# Nanobody variants against a Bacillus helix-turn-helix domain-containing protein

Target, a helix-turn-helix domain-containing protein from Bacillus: MSNAEGLRVLVDIDDLPTHQQIRVKRVAEGLTQTHLVELLGLPNVPFLSYIETGAKPIPKWLETGMKRYLYEEVYKDGQLQKNVD

Starting nanobody, numbered sequentially along the chain: EVQLVESGGGLVKPGGSLRLSCAASGFAVSSLKMAWFRQAPGKEREFVSAIGKKGITFYADSVKGRFTISRDNAKNSLYLQMNSLRAEDTAVYYCAAMIGGQVSIRLANSWSYWGQGTLVTVSS

Structure prediction before any mutation:
């Protein structure tokens, strides 16, 4: 059941806690958890799931890759878009 | 109406410092991602630095350790502290702001609002 069918909310992902940014960007840009695990070099899908829910903090070794994923890379239907000026 | 007005550019010797300011109006500086870009004569605009709504910062490799981006919400301004300046830092520096969306912060085409620029010349 949708509570937002008659209500539309515009959300800038930068307004969300980081764990929510990770998940919202992944879903919006068409990536699976398996694919994101591969892109970020994560151990497995449950590890990503714990990060996306906020159940585990983002470890320090992941911070650089996460910043790049969140702010510098754009995907369409799971494919990294090449930026053209 | 959104406006961005840069100031603080000038002539400085190599190794010197300058602080650039960008006065914003029409929005709070904490409500949008903001950035500095620069353009040297005959070159494309290139990314210098950005700051997110929550204060996360980004720097081009060529300026890391020498430049610091910051903002002052009370003065509604964005700053770029430039230290250890080099001849290759000579450029017109632009303040920019981004309206939402999932776009790359490093690309000029991702940015919605631009100032008029302030010239920085680093010369002996």
């Amino acid at each position: 059941m949708s509570n937002a069918e008659g209500l539309r909310v515009l959300v800038d992902i930068d307004d969300l806690p980081t764990h929510q940014q990770i998940r919202v960007k992944r879903v919006a840009e068409g990536l699976t958890q398996t694919h994101l695990v591969e892109l970020l070099g994560l151990p497995n899908v449950p590890f990503l799931s714990y990060i996306e829910t906020g159940a585990k903090p983002i470890p320090k070794w992941l911070e650089t890759g996460m910043k790049r994923y969140l702010y510098e890379e754009v995907y369409k239907d799971g494919q990294l878009q090449k930026n053209v000026d | 109406e959104v406006q961005l007005v840069e100031s603080g550019g000038g002539l400085v010797k190599p190794g010197g410092s300058l602080r650039l300011s960008c006065a914003a109006s029409g929005f709070a500086v904490s409500s949008l991602k903001m950035a500095w870009f620069r353009q040297a004569p005959g070159k494309e605009r290139e990314f210098v630095s950005a700051i997110g709504k929550k204060g996360i910062t980004f720097y081009a490799d060529s300026v890391k350790g020498r430049f610091t981006i910051s903002r002052d919400n009370a003065k509604n301004s964005l700053y770029l502290q430039m230290n250890s300046l080099r001849a290759e830092d000579t450029a017109v520096y632009y303040c920019a702001a981004m309206i939402g969306g999932q776009v790359s912060i490093r690309l000029a085409n991702s940015w919605s609002y631009w100032g008029q620029g302030t010239l920085v010349t680093v010369s002996s």

Every structure and effect reported here comes from computational prediction, not measurement.

## Trial 1: T57Y + S104I

In the starting binder, the initial reference, the backbone of CDR2 Thr57 hydrogen-bonds to target Lys67, and CDR3 Ser104 hydrogen-bonds to the backbone of target Glu72. Predicted binding after T57Y + S104I is worse than that of the reference, and both swaps are dropped. The variant cannot be placed reliably on the target, so no contact explains the loss, and neither swap can be singled out.

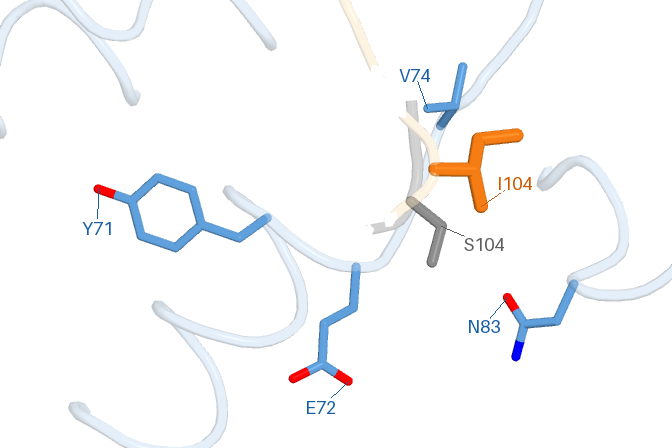
S104I beside target Tyr71, Glu72, Val74 and Asn83, with the old side chain gray, the new one orange and target residues blue. In every panel, a dashed line is a polar contact in that particular model; a bond that most other predictions lack is treated as absent in the text.

## Trial 2: K33R

Binder Lys33, in CDR1, forms a salt bridge with target Asp12 and rests against target Asp14 and Tyr71. With K33R, computed binding moves upward, and the variant becomes the reference. Arg33 keeps the packing but shifts the salt bridge to Asp14, while Asp12 gains packing from binder Ile99 and a hydrogen bond from the backbone of binder Gly100. Arginine's broad charged group may pair better with Asp14, leaving Asp12 available to CDR3.

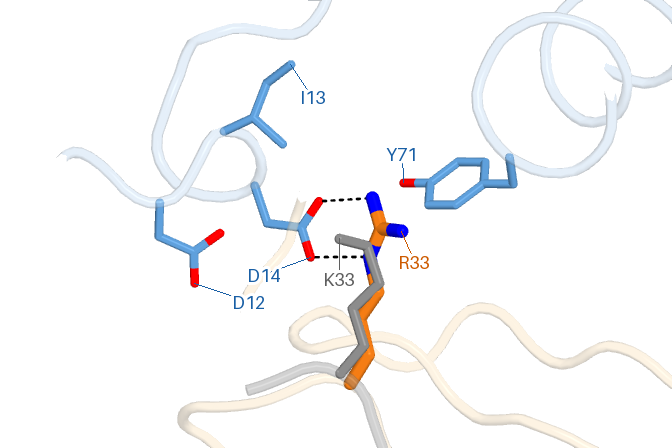
K33R with target Asp12, Ile13, Asp14 and Tyr71.

## Trial 3: F58Y + Q102R

CDR2 Phe58 lies against target Lys67 and Tyr71, while CDR3 Gln102 only grazes target Lys25, Ala28, Glu29 and Val74. According to the structural model, F58Y + Q102R greatly decreases binding, so the reference stands. No dependable binding arrangement emerges, leaving it unclear whether the added hydroxyl, the added charge or both are responsible.

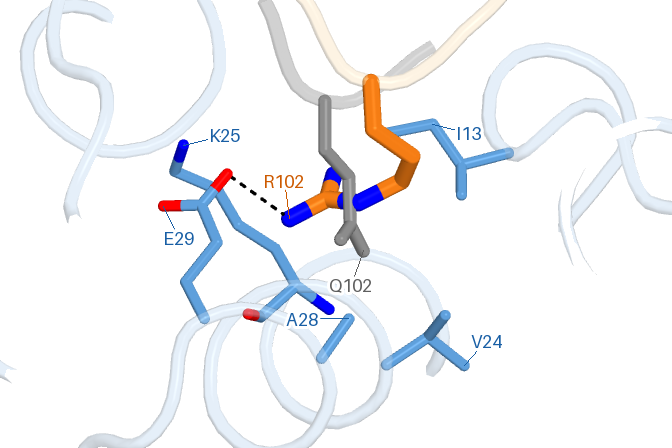
Q102R with target Ile13, Lys25, Ala28 and Glu29.

## Trial 4: G100L

The backbone of CDR3 Gly100 hydrogen-bonds to target Asp12, a loop residue. Modelled binding with G100L worsens sharply, and glycine stays. Leu100 finds no stable partner, and binder Ile99 also loses its packing against Asp12. Glycine's small size and backbone freedom probably let this stretch of CDR3 approach the target.

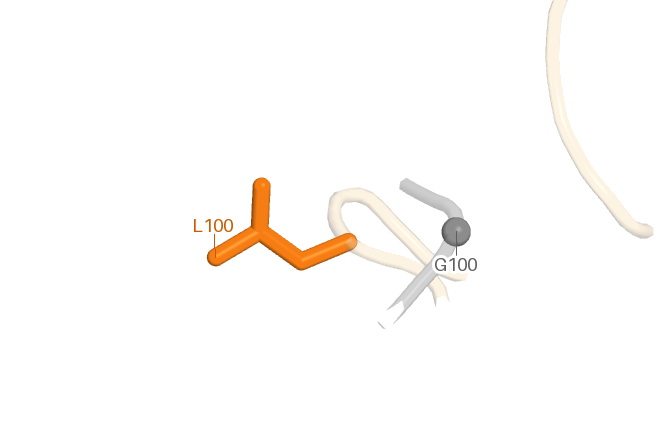
G100L, with the old binder overlaid on the new pose and no target residue near enough to draw.

## Trial 5: Q102L

Binder Gln102 makes only glancing contact with target Lys25, Ala28, Glu29 and Val74. If the binder takes on Q102L, its engagement with the target is expected to be greatly enhanced, and the swap joins the reference. Leu102 settles against target Ile13 and Lys25, both in helices. Ile13 and the hydrocarbon stem of Lys25 plausibly offer a nonpolar patch that suits leucine better than a polar amide.

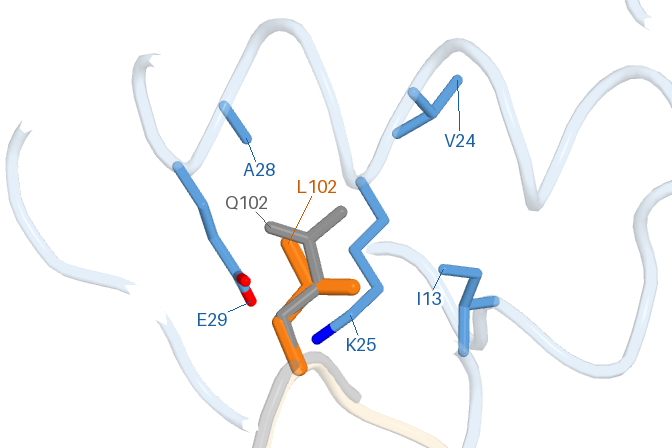
Q102L with target Ile13, Lys25, Ala28 and Glu29.

## Trial 6: S104A

Binder Ser104 sits against target Glu72 and hydrogen-bonds to its backbone. Predicted binding after S104A is weaker than that of the reference, which keeps serine. Ala104 merely brushes target Tyr71, Glu72 and Val74. The likely cost is the loss of the hydroxyl's hydrogen bond, with too little side chain left to make compensating contacts.

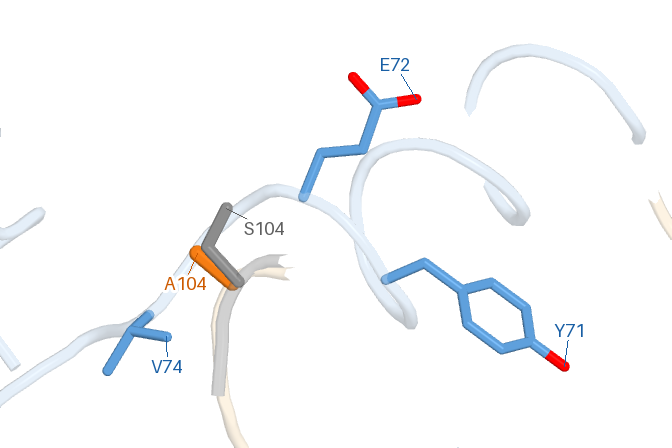
S104A with target Tyr71, Glu72 and Val74.

## Trial 7: I99R

CDR3 Ile99 leans on target Asp12. With I99R, computed binding shows no clear movement, and the swap is not retained. Arg99 has only marginal contact with Asp12 and forms no salt bridge, which suggests that placing an opposite charge nearby is not enough for a gain.

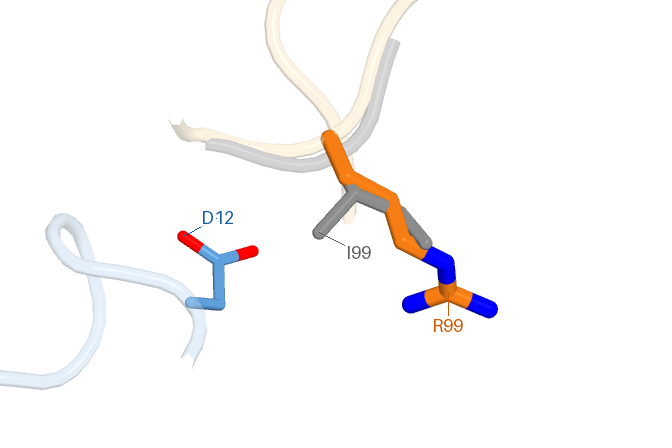
I99R with target Asp12.

## Trial 8: G100L

In the reference that now carries Leu102, the backbone of binder Gly100 still hydrogen-bonds to target Asp12. According to the model, G100L greatly decreases binding, and it is set aside. Leu100 reaches target Leu10, but the hydrogen bond disappears, as does the packing of binder Ile99 against Asp12. The new nonpolar contact apparently cannot replace the close fit around Asp12.

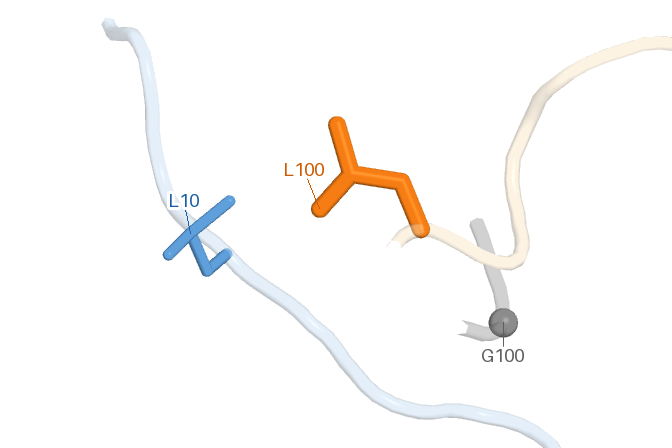
G100L near target Leu10, with the old binder overlaid on the new pose.

## Trial 9: N109K

CDR3 Asn109 skims Asp85, the last residue of the target chain. Modelled binding with N109K holds, and the reference is unchanged. Lys109 lies against Asp85 without forming a salt bridge. Chain ends are often mobile and exposed to solvent, which may make this contact worth little.

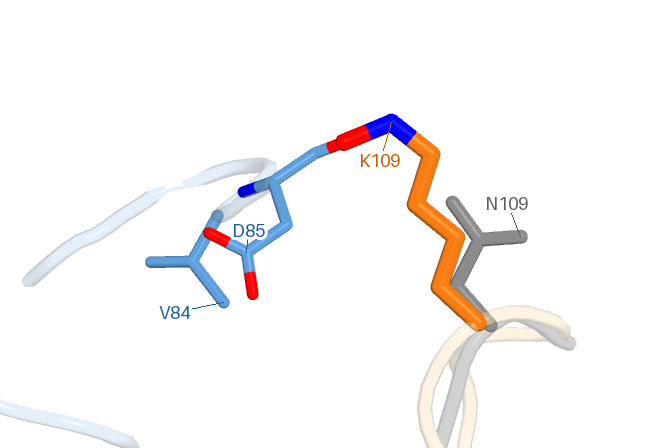
N109K with target Val84 and Asp85.

## Trial 10: G52V + N109S

CDR2 Gly52 has no consistent contact with the target, and binder Asn109 only just reaches target Asp85. If the binder takes on G52V + N109S, its engagement is predicted to be enhanced, and both swaps enter the reference. Val52 packs against target Tyr71, whereas Ser109 has no stable partner. Valine filling space beside the aromatic ring is a plausible explanation, although neither swap is tested alone.

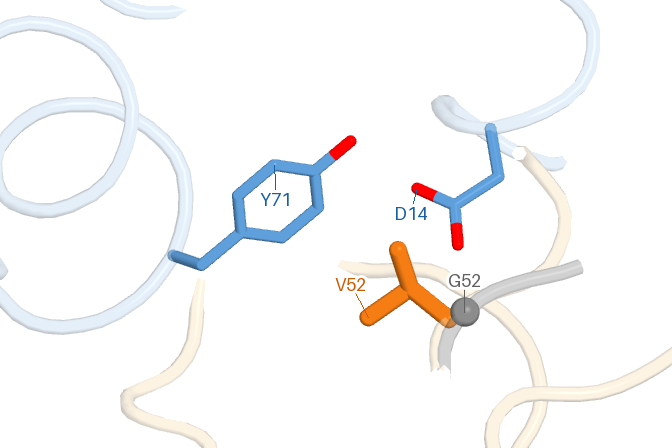
G52V with target Asp14 and Tyr71.

## Trial 11: R33H + F58L

Binder Arg33 forms a salt bridge with target Asp14 and packs against it and Tyr71, while binder Phe58 covers target Lys67, Tyr71 and Glu72. Predicted binding after R33H + F58L is far worse than that of the reference, and the pair is discarded.

His33 meets Asp14 through a hydrogen bond in place of the salt bridge and leaves Tyr71, while Leu58 keeps phenylalanine's partners. The backbone of binder Gly101 gains a hydrogen bond to Asp14, but binder Lys54, Ile56 and Ile99 lose contacts with target Asp14, Tyr71 and Asp12, respectively. The shorter, mostly neutral histidine and the loss of the phenyl ring may both contribute.

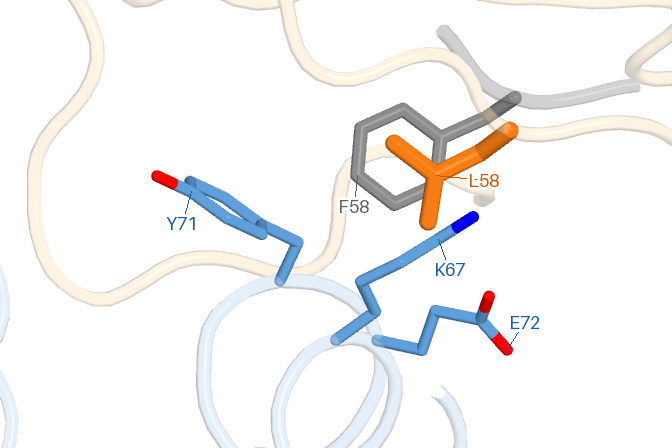
F58L with target Lys67, Tyr71 and Glu72.

## Trial 12: L107T

CDR3 Leu107 rests on Asn83 and Val84 in the target's tail. With L107T, computed binding stays about level, and leucine remains. The smaller Thr107 only grazes target Asn83, Val84 and Asp85, so close packing here seems to contribute little.

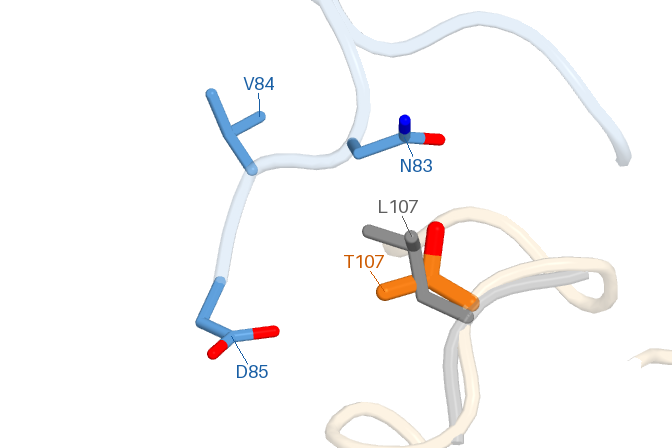
L107T with target Asn83, Val84 and Asp85.

## Trial 13: S104D

Binder Ser104 packs against target Glu72 and hydrogen-bonds to its backbone and, in this reference, to target Asn83. According to the model, S104D leaves binding essentially unaffected, and it is not adopted. Asp104 keeps the packing but loses the hydrogen bonds. Binder Arg106 trades its salt bridge with Glu72 for a hydrogen bond to that residue's backbone, possibly taking over serine's role.

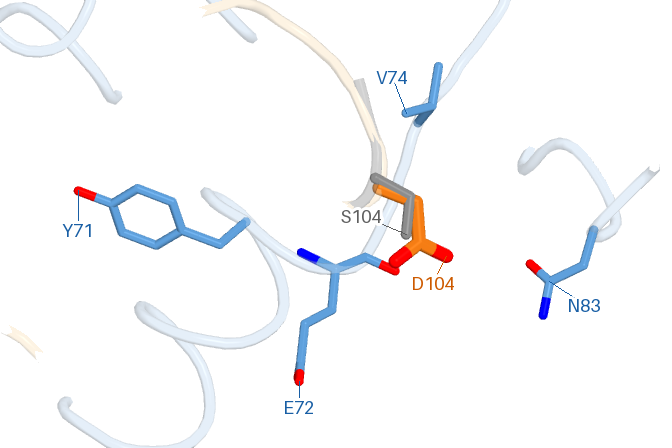
S104D with target Tyr71, Glu72, Val74 and Asn83.

## Trial 14: V52K

Binder Val52 sits against target Tyr71. Modelled binding with V52K worsens, so valine is kept. Lys52 still touches Tyr71 and adds a salt bridge to target Asp14, and binder Gly100 gains a backbone hydrogen bond with target Ile13. However, binder Arg33 and Ile56 come away from Tyr71, and binder Lys54 loses its hydrogen bond to the backbone of target Leu16. The long, charged side chain seems to unsettle its neighbours at a cost greater than the salt bridge repays.

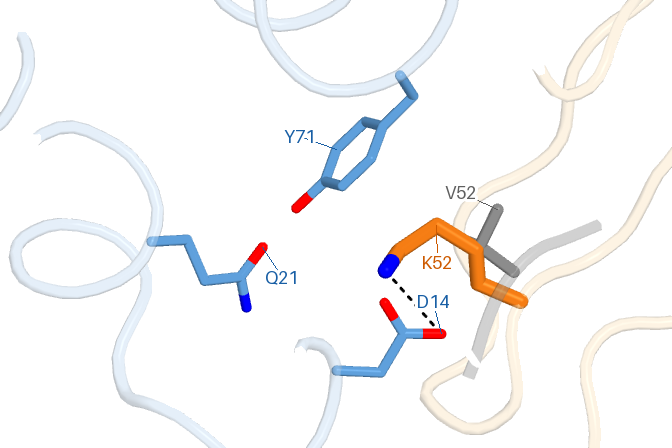
V52K with target Asp14, Gln21 and Tyr71.

## Trial 15: R33D

Binder Arg33 spans target Asp14 and Tyr71, pairing its charge with the aspartate. If the binder takes on R33D, its engagement is expected to be impaired, and arginine stays. Asp33 loses the salt bridge and packing and puts a negative charge close to Asp14. These changes probably outweigh a new backbone hydrogen bond between binder Gly100 and target Ile13.

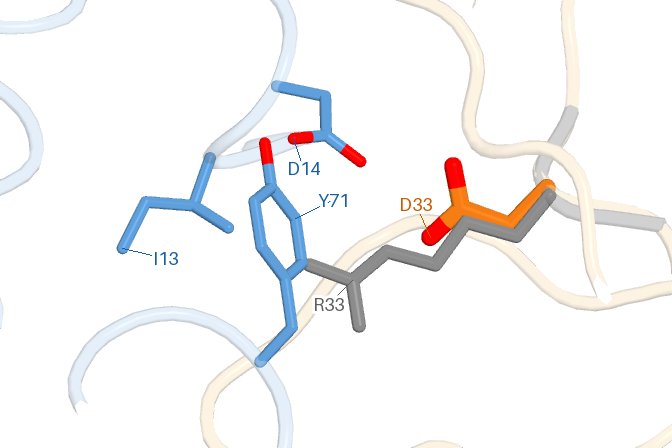
R33D with target Ile13, Asp14 and Tyr71.

## Trial 16: G100Y + L102G

Binder Gly100 hydrogen-bonds through its backbone to target Asp12, and binder Leu102 lies against target Ile13 and Lys25. Predicted binding after G100Y + L102G falls far below that of the reference, and neither swap is kept. Tyr100 makes no lasting contact, and Gly102 scarcely reaches target Ile13, Glu29 and Val74. Binder Ile99 also leaves Asp12, and binder Lys54 loses its hydrogen bond to the backbone of target Asp14. Added bulk at position 100 and lost packing at 102 are both plausible causes, which this trial cannot separate.

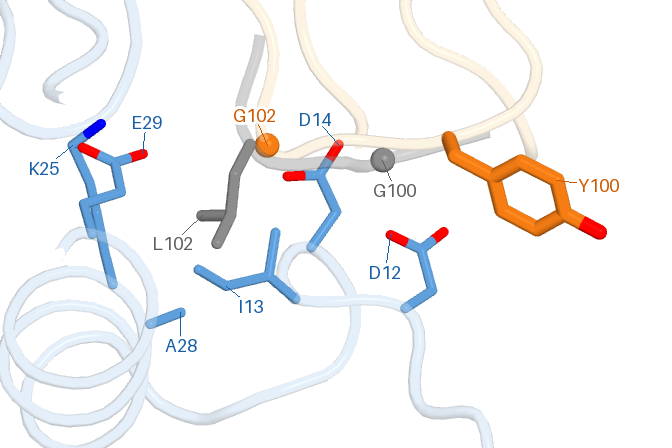
G100Y + L102G with target Asp12, Ile13, Lys25 and Glu29.

## Trial 17: M98R + I99R

In CDR3, Met98 has no regular target partner, while Ile99 contacts target Asp12. With M98R + I99R, computed binding moves in neither direction, and the reference stands. Arg98 remains unengaged, Arg99 only brushes Asp12, and binder Lys53 loses its salt bridge to that aspartate. Neither arginine forms an ion pair, which may explain the lack of gain, but the contacts do not show why the lost bridge costs so little.

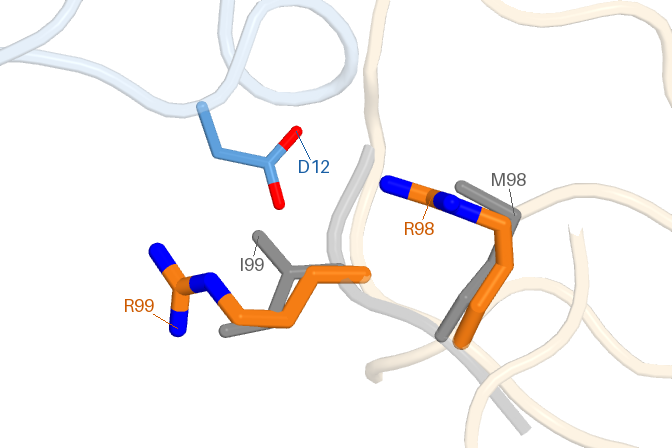
M98R + I99R with target Asp12.

## Trial 18: K54Y + V103F

CDR2 Lys54 hydrogen-bonds to the backbone of target Asp14 and Leu16, and CDR3 Val103 lightly touches target Tyr71 and Val74. According to the model, K54Y + V103F decreases binding, and both swaps are dropped. Tyr54 only skims Asp14, while Phe103 stays as peripheral as valine. Losing the lysine amine, a good partner for backbone carbonyls, is a likely cause, though an effect of Phe103 cannot be excluded.

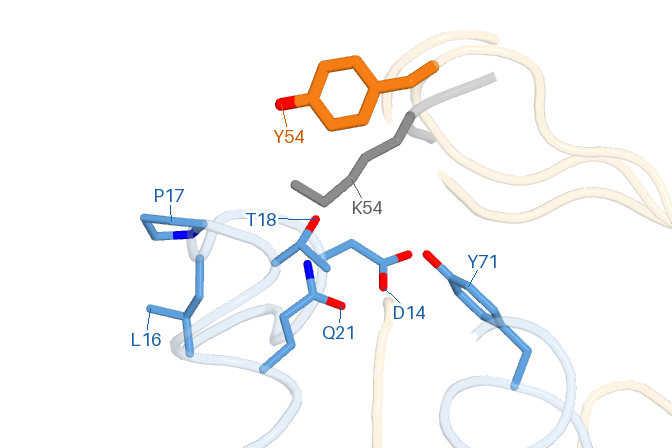
K54Y with target Asp14, Leu16, Pro17 and Thr18.

## Trial 19: S104M

Binder Ser104 rests against target Glu72 and hydrogen-bonds to its backbone and to target Asn83. Modelled binding with S104M holds, and serine is retained. Met104 gives up these contacts and extends across target Val74, Gln81, Lys82 and Asn83. This wider packing, which alanine cannot supply, may offset the lost hydrogen bonds.

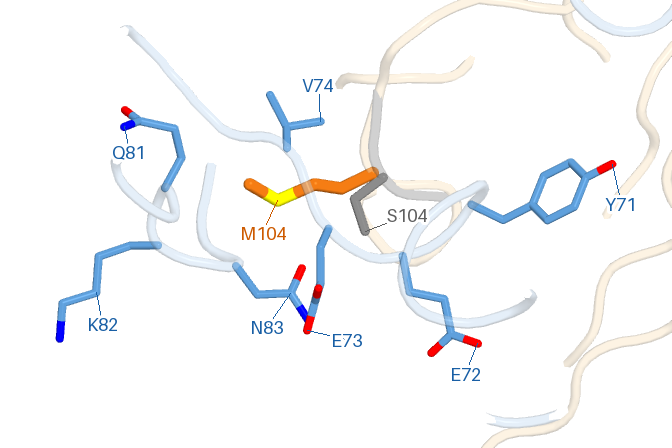
S104M with target Glu72, Val74, Gln81, Lys82 and Asn83.

## Final design: K33R + G52V + Q102L + N109S

The best design of the series carries the swaps from trials 2, 5 and 10. Its predicted binding is far better than that of the starting nanobody, and its interface is modelled with confidence.

Final sequence: EVQLVESGGGLVKPGGSLRLSCAASGFAVSSLRMAWFRQAPGKEREFVSAIVKKGITFYADSVKGRFTISRDNAKNSLYLQMNSLRAEDTAVYYCAAMIGGLVSIRLASSWSYWGQGTLVTVSS

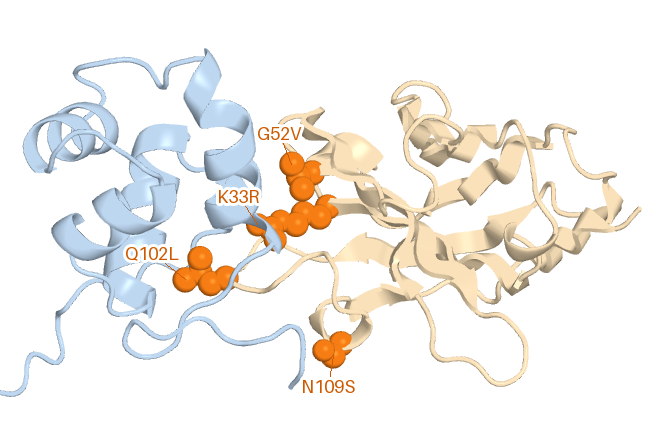
The whole final complex, with the target pale blue, the binder pale orange and side chains that differ from the start shown as orange spheres.

## What the predictions favor

At the target's acidic stretch of Asp12, Asp14 and Asp15, the predictions favor well-placed positive side chains. Arginine is the best residue tried at binder position 33, where it both pairs with Asp14 and packs against target Tyr71. Binder Lys53 forms salt bridges with Asp12 and Asp15, binder Lys54 hydrogen-bonds to the nearby target backbone, and glycine at binder position 100 appears to keep CDR3 close to Asp12.

On the target's helices, nonpolar packing is favored. Leucine at binder position 102, against target Ile13 and Lys25, gives the largest predicted gain from a single swap. Target Tyr71 is surrounded by binder Val52, Ile56, Phe58 and Ile105, the last also pairing with its backbone, and binder Arg106 forms a salt bridge with target Glu72. The roles of binder Lys53, Ile56, Ile105 and Arg106 rest on modelled contacts alone, since none is swapped.

Binder position 104 accepts serine, aspartate or methionine, but fares worse with alanine. The swaps tried at binder positions 98, 99 and 107, and lysine at 109, make little predicted difference. The predictions argue against giving the binder bulk at position 100, a negative charge at 33, lysine at 52 or glutamine in place of leucine at 102, and more broadly against new contacts that displace the existing ones around target Asp12 and Tyr71.